# Fitting a helical minibinder to CheY

A methionine lies at the heart of the site studied here, flanked by alanines, leucines and aspartates on two helices of the chemotaxis protein CheY from Sphingobium. The binder was a 73-residue miniprotein that faced this surface with two helices of its own.

Target sequence: MAELPRILLVEDDSRVAARIADMLEEADYAVDGPYATLADGMAALATRFPAGAVLDLALRGSDAGLLADDLDAYGIPYVFCSGAARHAVTGTHPHTPVLTKPDGIRDIIGTLDRLMH

Starting binder sequence: SEQRRENEREIARLQELMAEIQAAFAPVFRFLEENEPTDPGLRRAWEAQKSGAEASFRSLDARLQAPIDELRQ

A model of the two together, with the target as the first chain:
């Protein structure tokens, strides 16, 4: 029996995190998280590599870049979620999809499926 | 100067982030240290996991320390 692909979820808004986790589980992904801080997400990545990731850009501003750099280096596909205007991290990671909260979250599964296949 | 105060604030932010990372990694290291297996096959996997976590932590520490050093020039 194969284990479900695991998605690292870093999001400090518990309602958004729960919605994303539910969507992932309904699409047969396992959820690693949600982690409310970038530091906890980075420690989780160091413990076990996920098949993909969903990163909130609102996690203390530029801190998302450290985790995104590691995901890029490991070749792990990921998307950003943003509730606000342009963020500096998107400028340094221009090829990474950005899904705008709250409505853009609907596209998470389709976006991850494209990146992972 | 305003630039120096901005630099000092960024240094403080980076130091706080490193402390958060240390706090997040500490239980990972504690668990690994407390659960060292005796079976040779399991021990090799454990050593790889421990080494990987240590390398990740040291890389993050270096990546945060470099801009701190630069801002202090």
């Amino acid at each position: 029996m194969a284990e479900l692909p695991r998605i690292l979820l870093v999001e400090d808004d518990s309602r958004v995190a729960a919605r994303i986790a539910d969507m992932l589980e309904e699409a047969d992904y396992a959820v690693d998280g949600p982690y409310a801080t970038l530091a906890d997400g980075m420690a989780a990545l160091a413990t076990r590599f996920p098949a993909g990731a969903v990163l909130d850009l609102a996690l203390r501003g530029s801190d998302a870049g450290l985790l995104a750099d590691d995901l890029d280096a490991y070749g792990i596909p990921y998307v950003f979620c943003s509730g606000a205007a342009r963020h500096a991290v998107t400028g340094t990671h221009p090829h990474t999809p950005v899904l705008t909260k709250p409505d853009g979250i609907r596209d998470i599964i389709g976006t991850l499926d494209r990146l992972m296949h | 100067s305003e630039q120096r105060r901005e630099n000092e604030r960024e240094i403080a932010r980076l130091q706080e982030l490193m402390a958060e990372i240390q706090a997040a990694f500490a239980p990972v290291f504690r668990f690994l240290e407390e659960n060292e297996p005796t079976d040779p096959g399991l021990r090799r996997a454990w050593e790889a996991q421990k080494s990987g976590a240590e390398a990740s932590f040291r890389s993050l520490d270096a990546r945060l320390q470099a801009p701190i050093d630069e801002l202090r020039q």

All structures and outcomes were computed, and none was measured experimentally. Each mutant was built on the best design so far, called the reference, and compared with it. Swaps always refer to binder residues.

## 1. E20A+F25Q

On the binder's first helix, E20 grazed target A39, while F25 lay against target M42, A43 and A46. With E20A+F25Q in place, predicted binding was far weaker than for the reference. No reliable complex emerged. A polar amide probably suited this nonpolar patch poorly, although the swaps were not separated.

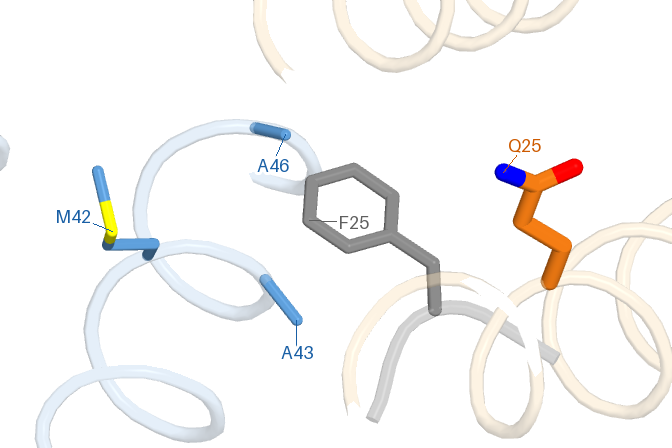
F25Q, overlaid on the reference pose beside target M42, A43 and A46, with the old side chain gray, the new one orange and target residues blue. Dashes in these pictures mark polar contacts in a single prediction; the text follows the consensus of the predictions, so the two can differ.

## 2. E16K+I21K

Both positions lay on the first helix, where E16 had no lasting target contact and I21 rested on target A39 and M42. The predicted effect on affinity was strongly detrimental. The binder's placement became uncertain, plausibly because K21 brought a charge into a hydrophobic contact.

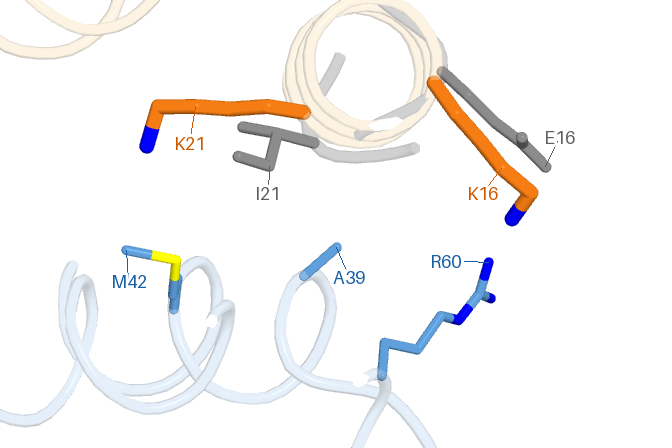
I21K and E16K, overlaid on the reference pose with target A39, M42 and R60.

## 3. S56A+R63H

On the second helix, S56 brushed target A46, while R63 formed a salt bridge with target D70 and a hydrogen bond to the backbone of target L66. All told, the mutant was predicted to bind much more weakly. Its pose was unresolved. Histidine, shorter and mostly uncharged, may have been unable to replace arginine, though S56A could have contributed.

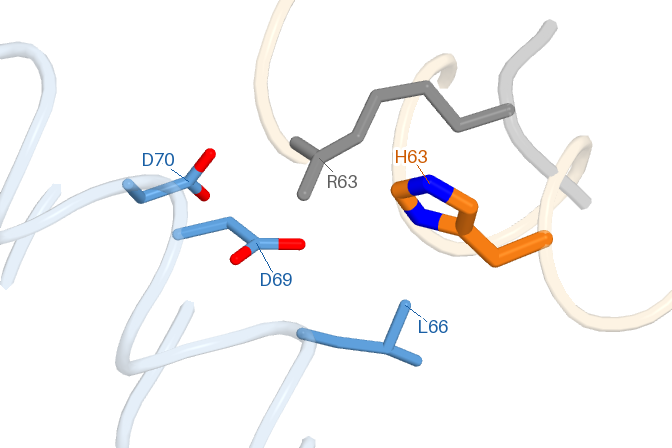
R63H with target L66, D69 and D70.

## 4. L64E

L64, on the second helix, leaned against target L66. Computed against the reference, L64E was strongly negative for binding. No dependable pose remained, most likely because a carboxylate made a poor partner for leucine on an already acidic surface.

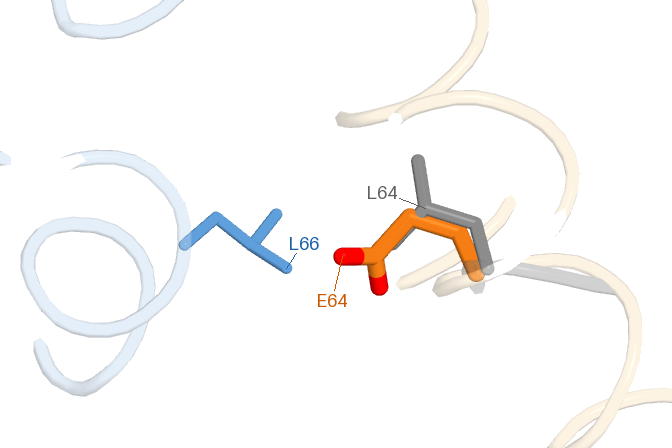
L64E, overlaid on the reference pose beside target L66.

## 5. A24V+L64G

A24, on the first helix, sat against target A39 and D40, and L64 covered target L66. For binding, the pair was predicted to be highly detrimental. The model could not settle on a complex. Valine may have crowded a close approach, while glycine removed a hydrophobic side chain and could have loosened the helix.

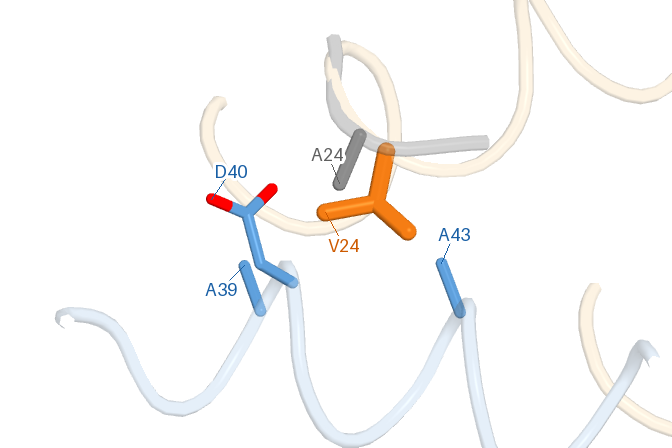
A24V, overlaid on the reference pose with target A39, D40 and A43.

## 6. L60F

L60 reached from the second helix to target M42. With L60F in place, modelled binding was weaker than for the reference. The docking became unreliable. Since phenylalanine is also hydrophobic, its bulk or shape was the likelier problem.

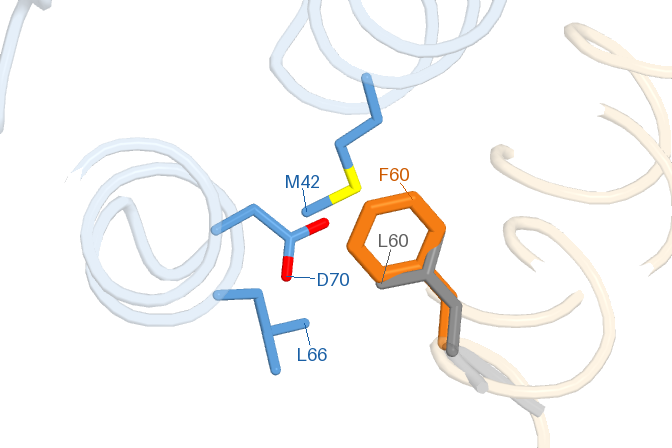
L60F with target M42, L66 and D70.

## 7. E20D+A24W

E20 lightly touched target A39, and A24 nestled against target A39 and D40. The expected effect on affinity was severely detrimental. No convincing arrangement was found. Shortening E20 was a modest change, so the more probable cause was an indole ring forced into space suited to a methyl group.

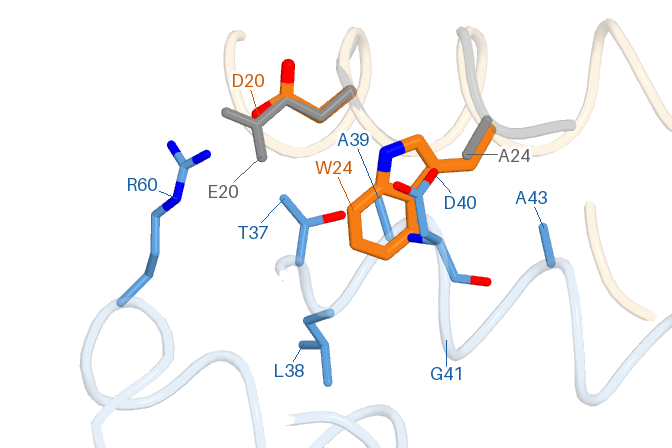
A24W and E20D, overlaid on the reference pose with target residues including A39, D40 and A43.

## 8. L60V+P67R

L60 contacted target M42, whereas P67, farther along the second helix, had no persistent target partner. All told, this mutant was predicted to bind more strongly, and it became the reference.

V60 still met target M42, and R67 made no stable contact, so the contacts did not explain the gain. Valine may have fitted better, or removing proline may have steadied the helix.

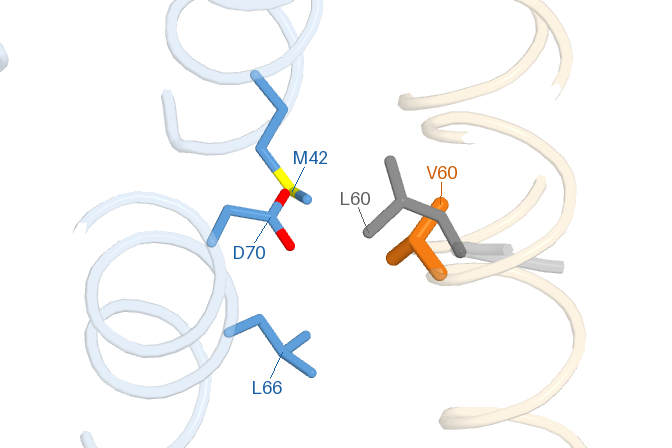
L60V with target M42, L66 and D70.

## 9. F25M+Q49V

F25 spanned target M42, A43 and A46, and Q49, on the second helix, hydrogen-bonded to the backbone of target T47. Relative to the reference, the computed outcome was negative for binding. The pose was no longer well defined. Flexible methionine may have packed less firmly than the ring, and valine's side chain could not supply the hydrogen bond.

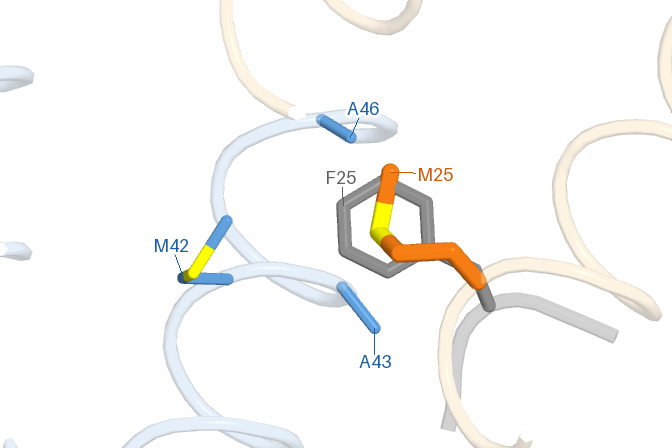
F25M with target M42, A43 and A46.

## 10. Q49E+V60T

Q49 made its hydrogen bond to target T47, and V60 rested on target M42. For binding, Q49E+V60T was predicted to be about neutral, and the reference was retained.

E49 only skimmed target T47, and binder R63 lost its hydrogen bond to target L66, suggesting that neither bond was essential. T60 kept the contact with target M42, probably because threonine shares valine's branched shape.

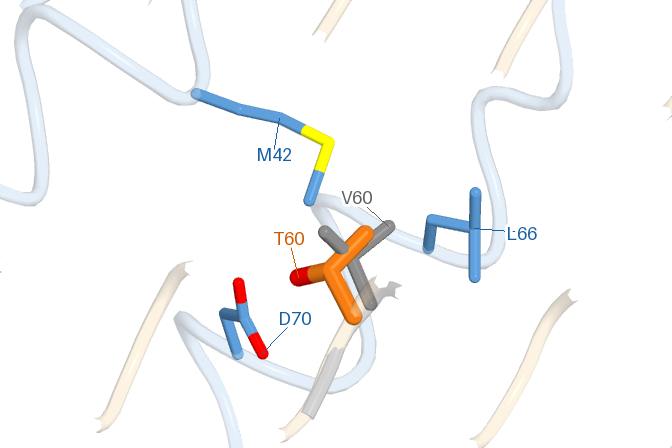
V60T with target M42, L66 and D70.

## 11. F25L

This swap again replaced the ring covering target M42, A43 and A46. With F25L in place, predicted binding was about the same as for the reference, which stayed unchanged.

L25 retained only target A43, and binder R63 lost its bonds to target L66 and D70. However, binder I21 gained target M42, V28 gained target A46, and Q49 hydrogen-bonded to the backbone of target A46. These new contacts apparently offset the losses.

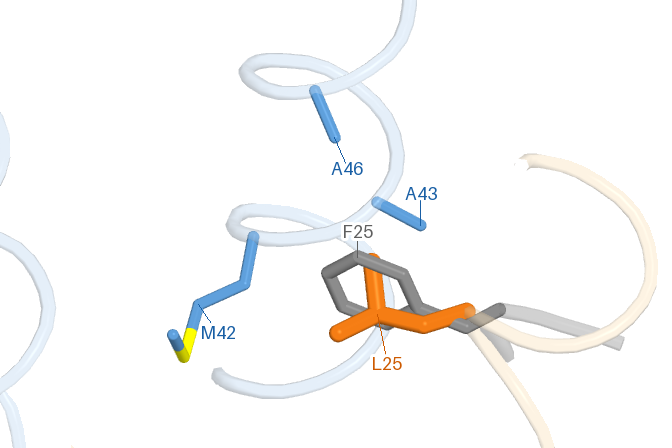
F25L with target M42, A43 and A46.

## 12. R13W+R63I

In the reference, R13 on the first helix formed a salt bridge with D63 in a target loop. Binder R63 paired with target D69 and D70 and bonded to the backbone of target L66. The predicted effect on affinity was detrimental. No trustworthy pose resulted, perhaps because neither hydrophobic replacement could complement the aspartates.

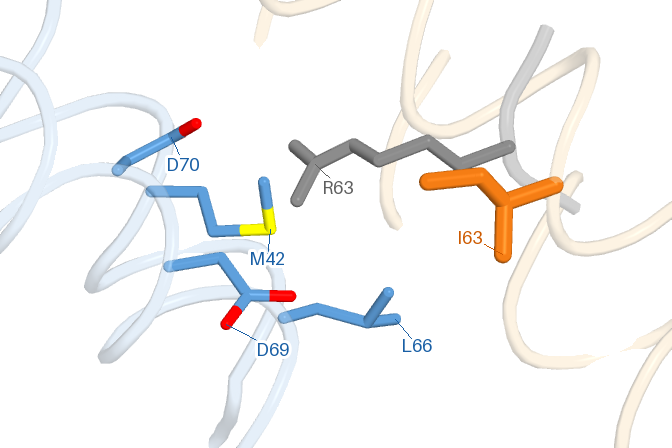
R63I with target M42, L66, D69 and D70.

## 13. R13E+L17P

R13 paired with target D63, and L17, a helical turn away, touched target L38 and D63. All told, the mutant was expected to bind far more weakly. Its position on the target was indeterminate. Either swap could have been responsible, since glutamate would repel the aspartate and proline would disrupt the helix.

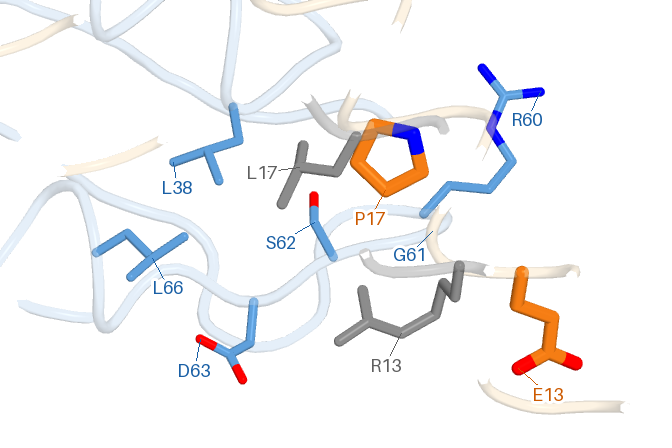
L17P and R13E with target residues including L38, D63 and L66.

## 14. S56Y

In the reference, the small S56 made only glancing contact with target A46, D70 and Y74. The computed outcome of S56Y was strongly positive for binding, and this mutant became the reference.

Y56 packed against target M42, L45, A46 and D70 and hydrogen-bonded to D70. Binder I21 also gained target M42, while R63 lost its bonds to target L66 and D69. Tyrosine appeared to fill a vacancy between the target helices, its ring covering nonpolar surface and its hydroxyl reaching the carboxylate.

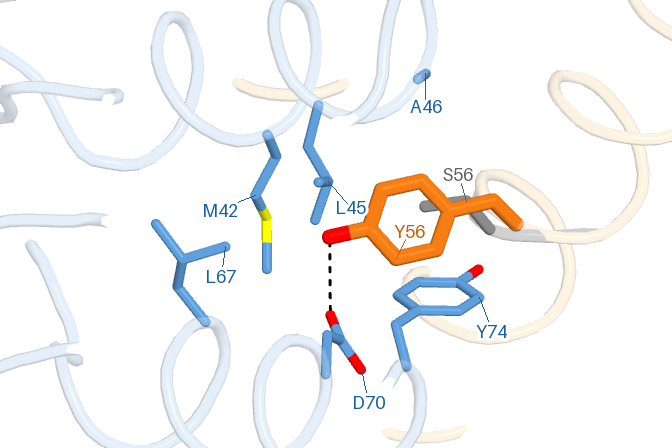
S56Y with target M42, L45, A46, L67, D70 and Y74.

## 15. Y56W

Y56 lay among target M42, L45 and A46 and bonded to target D70. For binding, Y56W was predicted to be very detrimental. The complex lost its defined pose. Aromatic character alone was apparently insufficient, as tryptophan is wider and lacks the hydroxyl.

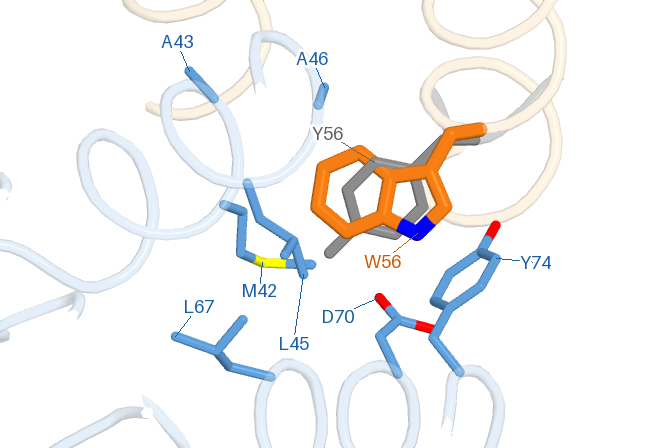
Y56W with target residues including M42, L45, A46 and D70.

## 16. F31H+A53I

F31, on the first helix, had no regular target contact, and A53, on the second, just reached target A46. With F31H+A53I in place, predicted binding was stronger, and the mutant became the reference.

I53 packed against target A46, while H31 formed no lasting contact. Binder A24 gained target D40, although I21 lost target M42 and Y56 lost target L45. The larger hydrophobic side chain at 53 offered the simplest explanation, but it was never tested alone.

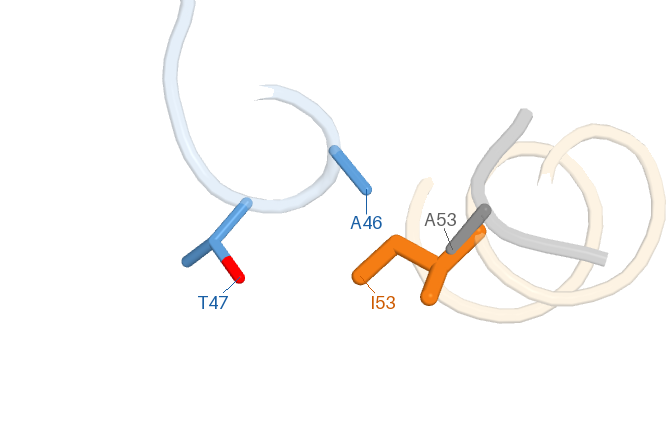
A53I with target A46 and T47.

## 17. Y56R+R63K

Y56 now contacted target M42, A46 and Y74 and hydrogen-bonded to target D70, which also formed a salt bridge with binder R63. The modelled effect on affinity was strongly detrimental.

R56 kept target A46 and Y74 but lost M42 and D70, and K63 merely brushed target D69 and D70. Positive charge near the aspartates seemingly could not substitute for the original geometry.

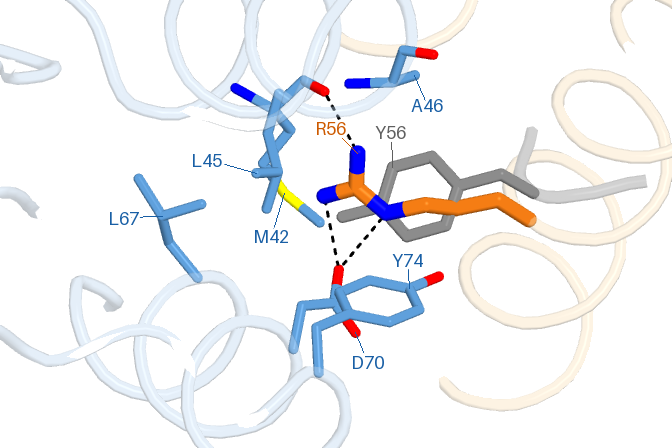
Y56R with target M42, L45, A46, L67, D70 and Y74.

## The final design

The best design was mutant 16, which carried F31H+A53I+S56Y+L60V+P67R. It had a confidently modelled interface and was predicted to bind far better than the starting design.

Final binder sequence: SEQRRENEREIARLQELMAEIQAAFAPVFRHLEENEPTDPGLRRAWEAQKSGIEAYFRSVDARLQARIDELRQ

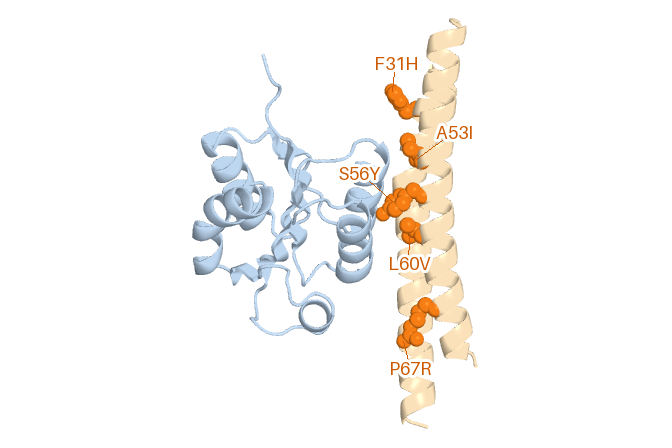
The final complex, with the target pale blue, the binder pale orange and side chains that differ from the start as orange spheres.

## What this target wanted

The predictions favored close hydrophobic packing around target M42 and A46. The clearest preference was tyrosine at binder position 56, covering both residues and hydrogen-bonding to target D70. Beside it, isoleucine at 53 and a compact, branched residue at 60 suited the surface, although both arrived with other swaps.

On the binder's first helix, the favored arrangement was L17 against target L38, I21 against target A39, a small A24 against target A39 and D40, and phenylalanine or leucine at 25 over target A43. On the second helix, L64 covered target L66 and R63 paired with target D70. Arginine also appeared suitable at 13, near the acidic loop.

The predictions disfavored tryptophan at 56, phenylalanine at 60 and glutamate at 64. Paired swaps also cautioned, less conclusively, against bulk at 24, charge at 21, glutamine or methionine at 25, arginine at 56, proline within the first helix, and replacing either R13 or R63.